# Reading a nanobody interface with a (2Fe-2S) ferredoxin domain protein

The target, a (2Fe-2S) ferredoxin domain-containing protein from Eubacteriales: MKFSVCVGSACHVKGSYNVLLTLRQLVEEYSLHDQVEVAQMFCDGECVEGVKVRIDDQEIVSLTGAGTRDFFFEKCGHLIEQQ

The starting binder, a nanobody (VHH): QVKLEESGGGLVQAGGSLRLSCAASGSTSSLELMGWFRQAPGKEREFVADIYLRIGRAYYADSVKGRFTIYRDNYKNTVYLQMNSLKPEDTAVYYCNAYDPEEDEEYWGQGTQVTVSS

Predicted starting complex, target first:
Amino acid sequence: MKFSVCVGSACHVKGSYNVLLTLRQLVEEYSLHDQVEVAQMFCDGECVEGVKVRIDDQEIVSLTGAGTRDFFFEKCGHLIEQQ
Amino acid sequence: QVKLEESGGGLVQAGGSLRLSCAASGSTSSLELMGWFRQAPGKEREFVADIYLRIGRAYYADSVKGRFTIYRDNYKNTVYLQMNSLKPEDTAVYYCNAYDPEEDEEYWGQGTQVTVSS
């Protein structure tokens, strides 16, 4: 599982660094370092509805800071259950 | 305000090593995250590595894991990127960036060229 968080100028004003840190902290809290990568990416400034996050180099979603924890459990809850 | 100055780029043969430096100056006391991106000709800028300055926790793109190491100098607000086992596909302009959560500001360097010849 890979999350790429857009940190470009347009997404920066939507709280990209908070989304990035939240995802990284959750990966560490649940000890998912070997299964979940959280990287930065540079998108072309289309962060109108929130912070763009790419999943496994494919799907792109828009997140708010407040929605990030629920998103993590939606995508990674099955990995936590395997521990 | 914060200024970032990259150095250490150059020409190297495949299999070789380089160390990049990024020196932060100005109002640097609340910088939280510093890192590196790279941009090859005709490609988008891509993430390489970053490090949280206070705790020293580093993260890497999969393409550079095991070959690159990011680390910090606690006294000079400088981060380094040690690049080992370089490949021609590592050829790019490497950009330093930094994030300050207290100012909610990001900063970018002007870039340093790395060229890896076969």

The site on the target combined helical residues (His12, Tyr17, Leu21, Arg24, Glu28), a strand (Glu37 to Met41) and loop residues (Val7, His33, Phe42). The binder's CDR2 loop lay against target Arg24 and Glu28, CDR3 against His12 and Tyr17, and its framework over the strand and Phe42.

Nothing here was measured: all structures and binding effects are computed predictions. Numbering runs sequentially along each chain, with no antibody scheme. Each mutant was compared with the baseline, the best design up to that point. Mutations are always in the binder.

## 1. Positions 52 and 97

The first mutant changed tyrosine 52 to leucine and asparagine 97 to tyrosine. Tyr52 had packed against target Leu21 and Arg24, hydrogen-bonding to the latter, while Asn97 only grazed target Tyr17 and Gln40.

With both mutations, the binder was predicted to bind more avidly, and this became the baseline. Leu52 still lay against Arg24, and Tyr97 packed on Tyr17 and hydrogen-bonded to Gln40. The larger ring may have filled spare room, though neither mutation was tested alone.

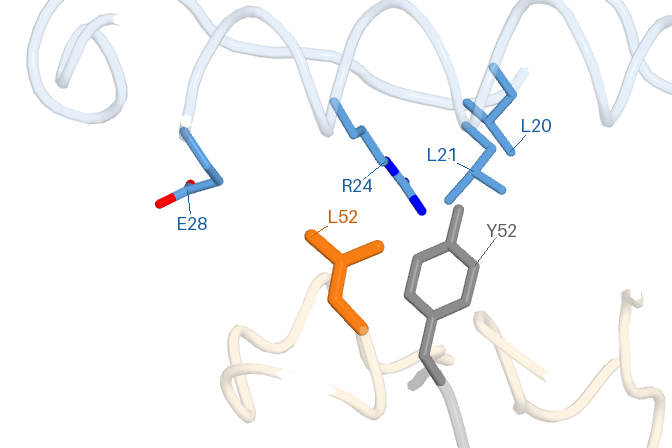
Tyrosine 52 to leucine near target Leu21 and Arg24, with the old side chain gray, the new one orange and target residues blue. These views use one predicted model apiece and draw its polar contacts as dashes; some don't hold up in repeat predictions, and the text doesn't count them.

## 2. Position 52

Leucine 52, which rested on target Arg24, was changed to aspartate.

Modeling suggested that the binder lost affinity. Asp52 formed no salt bridge with Arg24 and only brushed target Leu21, and binder Arg57 lost its hydrogen bond to target His33. In this setting, packing was apparently traded for an unpaired charge.

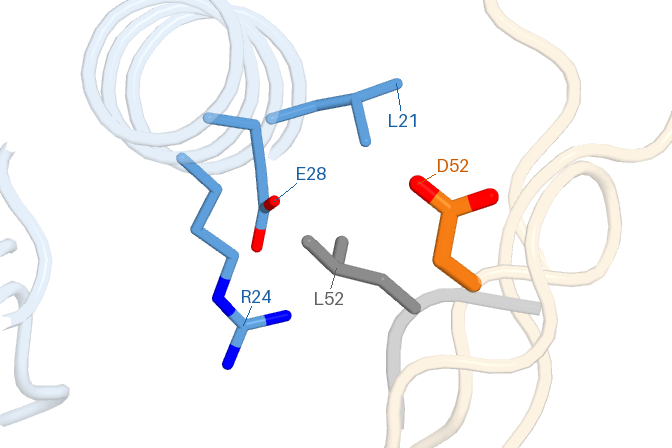
Leucine 52 to aspartate, with target Leu21, Arg24 and Glu28.

## 3. Position 99

Tyrosine 99, in CDR3, was changed to isoleucine. Its ring had lain against target Tyr17, Asn18 and Leu21.

Engagement with the target was expected to be severely impaired. No reliable binding arrangement emerged, so new contacts could not be read. A short, branched side chain probably could not cover the helix as the broad ring had.

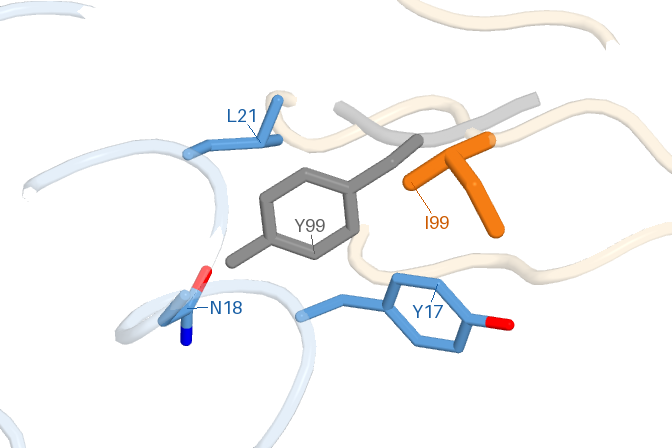
Tyrosine 99 to isoleucine, with target Tyr17, Asn18 and Leu21.

## 4. Position 99

The same tyrosine 99, spanning target Tyr17, Asn18 and Leu21, was changed to methionine.

This binder was predicted to bind far less avidly, and again its placement was uncertain. Methionine is longer and more flexible than isoleucine, so the two results suggested that hydrophobicity alone could not replace a flat aromatic face.

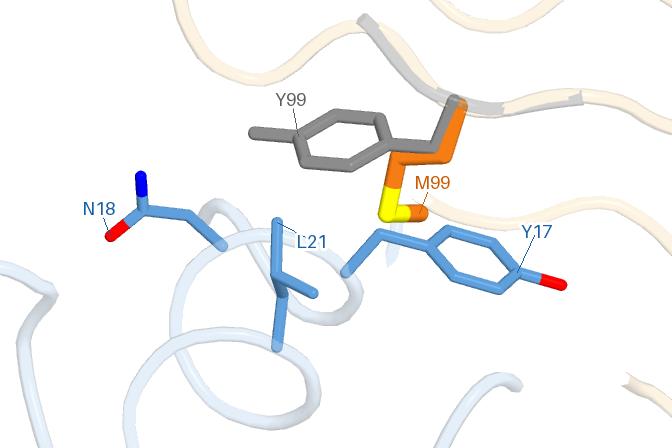
Tyrosine 99 to methionine, laid onto the baseline's pose beside target Tyr17, Asn18 and Leu21.

## 5. Positions 52, 53, 97 and 106

This mutant changed leucine 52 to aspartate, leucine 53 to glutamate, tyrosine 97 back to asparagine, and glutamate 106 to glutamine. On the target, Leu52 had touched Arg24, Tyr97 had met Tyr17 and Gln40, and Glu106 had packed on His12 and Tyr17, hydrogen-bonding to His12. Leu53 had no steady partner.

Modeling suggested a gain in affinity, and all four mutations entered the baseline. Asp52 now formed a salt bridge with Arg24. Gln106 kept the packing and hydrogen-bonded to target Tyr17 and the Val7 backbone; an amide can donate hydrogen bonds where a carboxylate cannot. Glu53 made no lasting contact, and Asn97 only slight ones. Credit could not be divided, but the contrast with mutant 2 suggested that aspartate 52 depended on its surroundings.

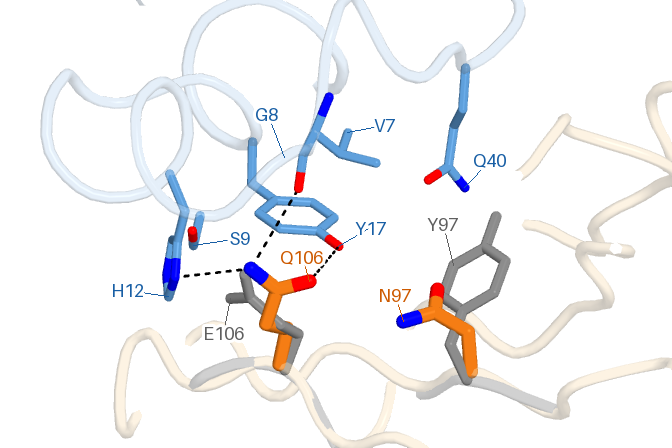
Glutamate 106 to glutamine and tyrosine 97 to asparagine near target Val7, His12, Tyr17 and Gln40, with the old binder laid onto the new pose.

## 6. Positions 57 and 105

Arginine 57 was changed to tyrosine and glutamate 105 to glutamine. Arg57 had packed on target Glu28 and His33, forming a salt bridge with one and a hydrogen bond with the other. Glu105 skimmed target His12.

Engagement was expected to be impaired. Tyr57 kept only the packing on His33, and Gln105 had no steady contact. Losing the charge pair with Glu28 was the likelier cause.

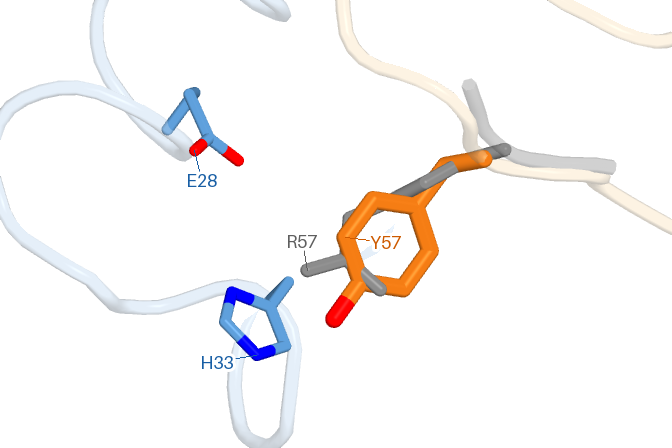
Arginine 57 to tyrosine, with target Glu28 and His33.

## 7. Position 50

Aspartate 50 was changed to leucine. It had formed a salt bridge with target Arg24 and a hydrogen bond with target Gln40.

With leucine, the binder was predicted to bind much less avidly, and no trustworthy complex was obtained. Leucine is similar in size but can make neither interaction, so it probably left both polar target groups unsatisfied.

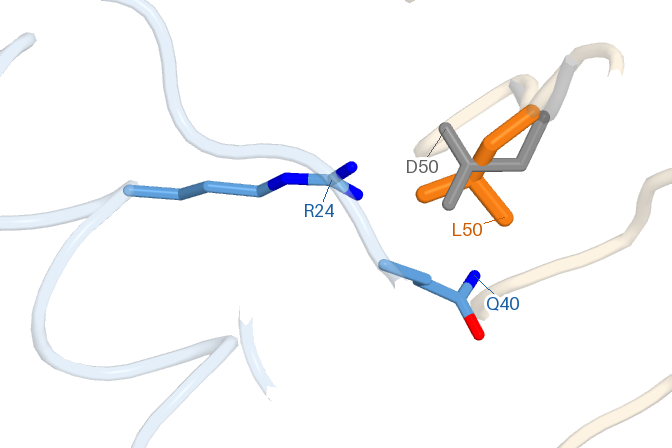
Aspartate 50 to leucine, laid onto the baseline's pose beside target Arg24 and Gln40.

## 8. Position 59

Tyrosine 59, which packed against target Arg24, was changed to isoleucine.

Modeling suggested that the binder gained affinity, and Ile59 joined the baseline. It packed on target Glu37 and Ala39, while binder Ile55 took up contact with Arg24. The compact, branched side chain apparently suited the strand surface better than the ring had suited the helix.

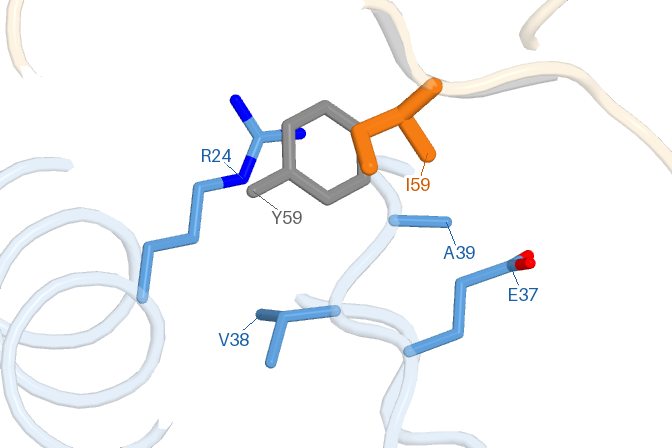
Tyrosine 59 to isoleucine, with target Arg24, Glu37, Val38 and Ala39.

## 9. Positions 54, 57, 59 and 104

The mutations were arginine 54 to glycine, arginine 57 to isoleucine, isoleucine 59 to alanine, and aspartate 104 to glycine. In that order, the old residues had contacted target Leu21, Glu28 and His33, Glu37 and Ala39, and His12.

Engagement was expected to be greatly impaired. Gly54 lost contact, Ile57 merely packed on Glu28, Ala59 hardly reached the strand, and Gly104 made no hydrogen bonds to His12. Binder Asp52 also lost its salt bridge. The losses probably added up.

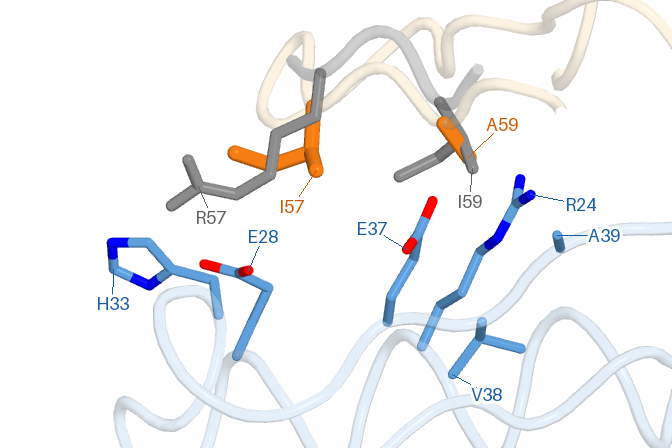
Isoleucine 59 to alanine and arginine 57 to isoleucine, with target Arg24, Glu28, His33, Glu37 and Ala39.

## 10. Positions 30 and 59

Serine 30, which had no steady target contact, was changed to glycine, and isoleucine 59, on target Glu37 and Ala39, to tyrosine.

The binder was predicted to bind less avidly. Gly30 remained out of contact, while Tyr59 returned to target Arg24 and binder Ile55 left it. This reversal of mutant 8 pointed to position 59.

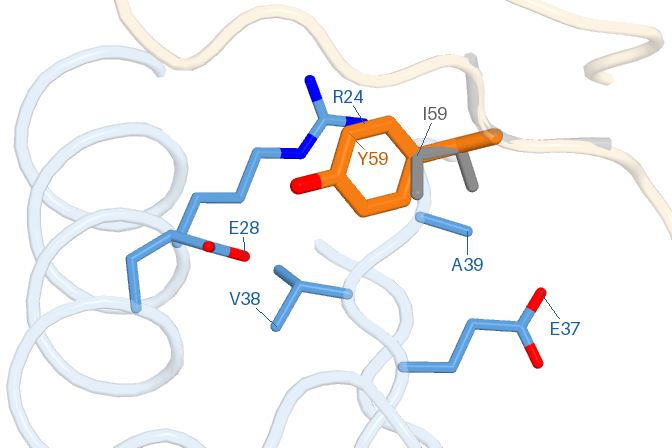
Isoleucine 59 to tyrosine, with target Arg24, Glu28, Glu37 and Ala39.

## 11. Positions 52, 55, 59 and 102

This mutant changed aspartate 52 to tyrosine, isoleucine 55 to threonine, isoleucine 59 to tyrosine, and glutamate 102 to aspartate. Asp52 had paired with target Arg24, Ile55 had packed on target Arg24 and Glu28, and Ile59 on the strand. Glu102 had no lasting contact.

Modeling suggested a large loss of affinity. Tyr52 lay on target Leu21 and Tyr59 on Arg24, while Thr55 and Asp102 had no steady partners. Giving up a salt bridge and nonpolar packing together probably explained the drop.

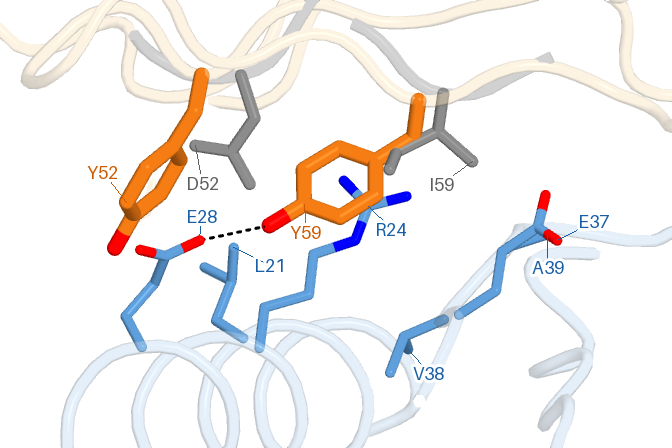
Isoleucine 59 and aspartate 52, each changed to tyrosine, with target Leu21, Arg24, Glu37 and Ala39.

## 12. Positions 29, 52, 59 and 102

The mutations were serine 29 to phenylalanine, aspartate 52 to tyrosine, isoleucine 59 to tyrosine, and glutamate 102 to aspartate. Of the old residues, only Asp52 (with target Arg24) and Ile59 (with the strand) had held steady contacts.

Engagement was expected to be impaired. Tyr52 packed on target Leu21 and Arg24 and hydrogen-bonded to Gln25, Tyr59 moved to Arg24, and the other two stayed out of contact. The loss was milder than in mutant 11, hinting that binder Ile55 mattered, although position 29 also differed.

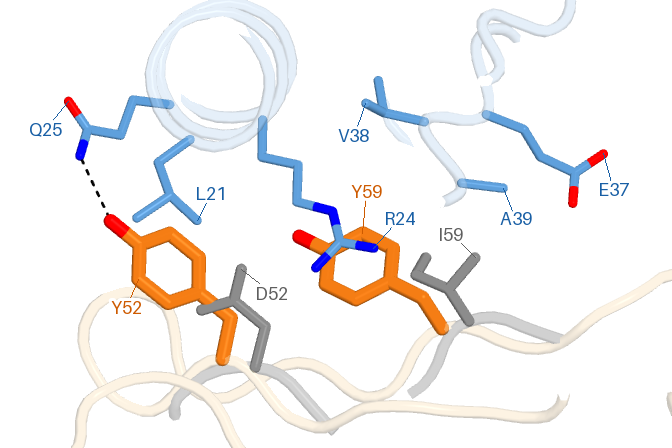
Aspartate 52 and isoleucine 59, each changed to tyrosine, with target Leu21, Arg24, Gln25, Glu37 and Ala39.

## 13. Positions 59 and 105

Isoleucine 59, on target Glu37 and Ala39, and glutamate 105, at the edge of target His12, were both changed to tyrosine.

The binder was predicted to bind less avidly. Tyr105 came no closer to a real contact, and Tyr59 again replaced binder Ile55 on target Arg24. Losing the strand packing was the likely cost.

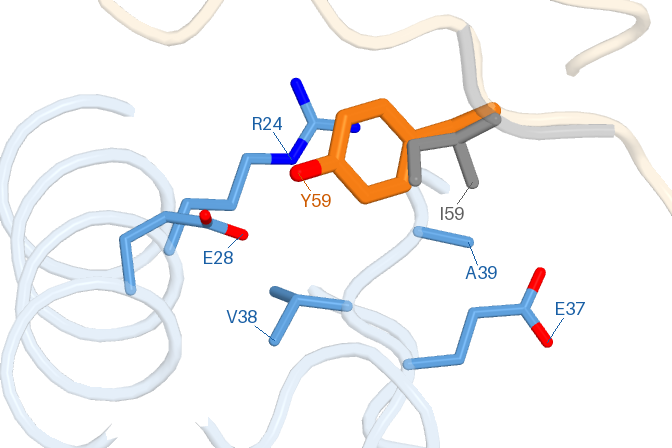
Isoleucine 59 to tyrosine, with target Arg24, Glu37, Val38 and Ala39.

## 14. Positions 59 and 97

Isoleucine 59 was changed to leucine and asparagine 97 to glycine. Ile59 had packed on the target strand, and Asn97 lay just within reach of target Tyr17 and Gln40.

Modeling suggested a sharp fall in affinity, with no dependable pose to explain it. Leucine's different branching may have fitted poorly, or glycine may have loosened the base of CDR3.

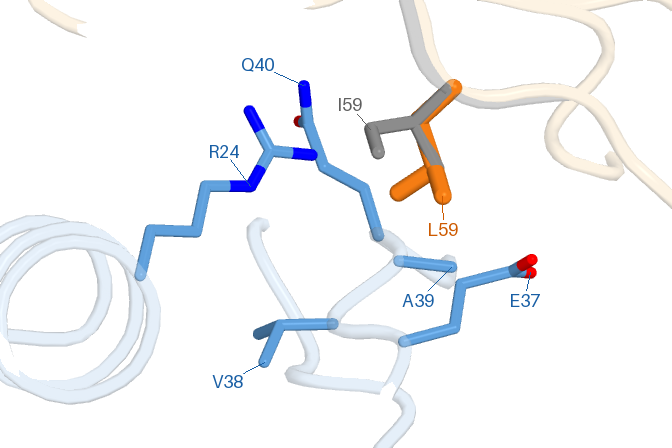
Isoleucine 59 to leucine, laid onto the baseline's pose beside target Arg24, Glu37, Ala39 and Gln40.

## 15. Positions 54, 55, 99 and 106

This mutant changed arginine 54 to serine, isoleucine 55 to leucine, tyrosine 99 to glycine, and glutamine 106 to valine. On the target, Arg54 had touched Leu21, Ile55 had touched Arg24 and Glu28, Tyr99 had covered Tyr17 and Leu21, and Gln106 had hydrogen-bonded to Val7 and Tyr17.

Engagement was expected to be severely impaired. Ser54 lost contact, Leu55 kept only Glu28, Gly99 offered just a backbone hydrogen bond to Tyr17, and Val106 packed without hydrogen bonding. Given mutants 3 and 4, removing the ring at 99 probably contributed.

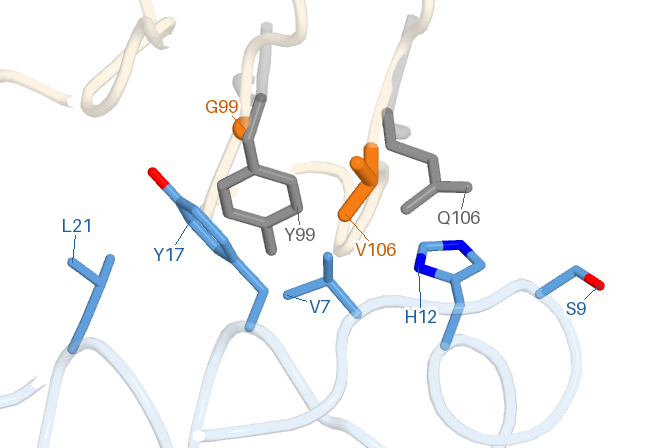
Glutamine 106 to valine and tyrosine 99 to glycine, with target Val7, His12, Tyr17 and Leu21.

## 16. Positions 52, 57, 97 and 99

The mutations were aspartate 52 to serine, arginine 57 to valine, asparagine 97 to valine, and tyrosine 99 to isoleucine. Asp52 and Arg57 had paired with target Arg24 and Glu28, Asn97 had grazed target Tyr17 and Gln40, and Tyr99 had covered Tyr17 and Leu21.

The binder was predicted to bind far less avidly. Both salt bridges vanished, Val97 scarcely touched Tyr17, and Ile99 reached Tyr17 but not Leu21. The smaller, uncharged side chains apparently replaced neither the charge pairs nor the ring.

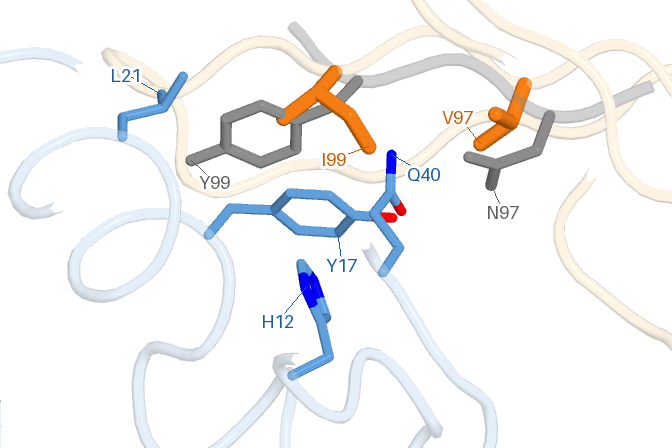
Tyrosine 99 to isoleucine and asparagine 97 to valine, with target His12, Tyr17, Leu21 and Gln40.

## What the target wants

The best design overall was mutant 8: QVKLEESGGGLVQAGGSLRLSCAASGSTSSLELMGWFRQAPGKEREFVADIDERIGRAIYADSVKGRFTIYRDNYKNTVYLQMNSLKPEDTAVYYCNAYDPEEDEQYWGQGTQVTVSS

It differed from the start by tyrosine 52 to aspartate, leucine 53 to glutamate, tyrosine 59 to isoleucine, and glutamate 106 to glutamine. It was predicted to bind far better than the start, with a confidently modeled interface.

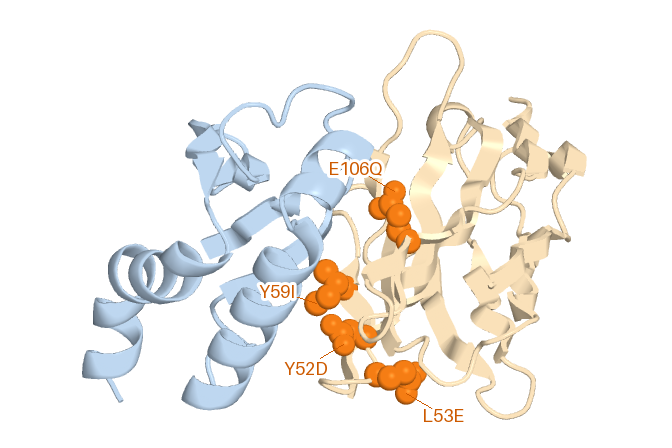
The final complex, with the target pale blue, the binder pale orange and side chains that differ from the start as orange spheres.

The predictions favored matched charges in CDR2: aspartate at 50 for target Arg24 and Gln40, arginine at 57 for target Glu28 and His33, and a second aspartate at 52, which reached Arg24 only in some settings. They favored tyrosine at 99 over target Tyr17 and Leu21, and isoleucine at 59 against the strand. With less direct evidence, they supported isoleucine at 55 for packing, and hydrogen bonding from aspartate 104 to target His12 and from glutamine 106 to target Val7 and Tyr17. Binder Phe37, Arg45, Phe47 and Trp108, never varied, covered target Val7, Ala39, Gln40 and Phe42.

The predictions argued against replacing the ring at 99 with an aliphatic side chain, removing the charges at 50 or 57, returning to tyrosine at 59, or trimming several contact residues at once. Changes at the peripheral positions 29, 30, 102 and 105, always tested alongside others, showed no sign of helping.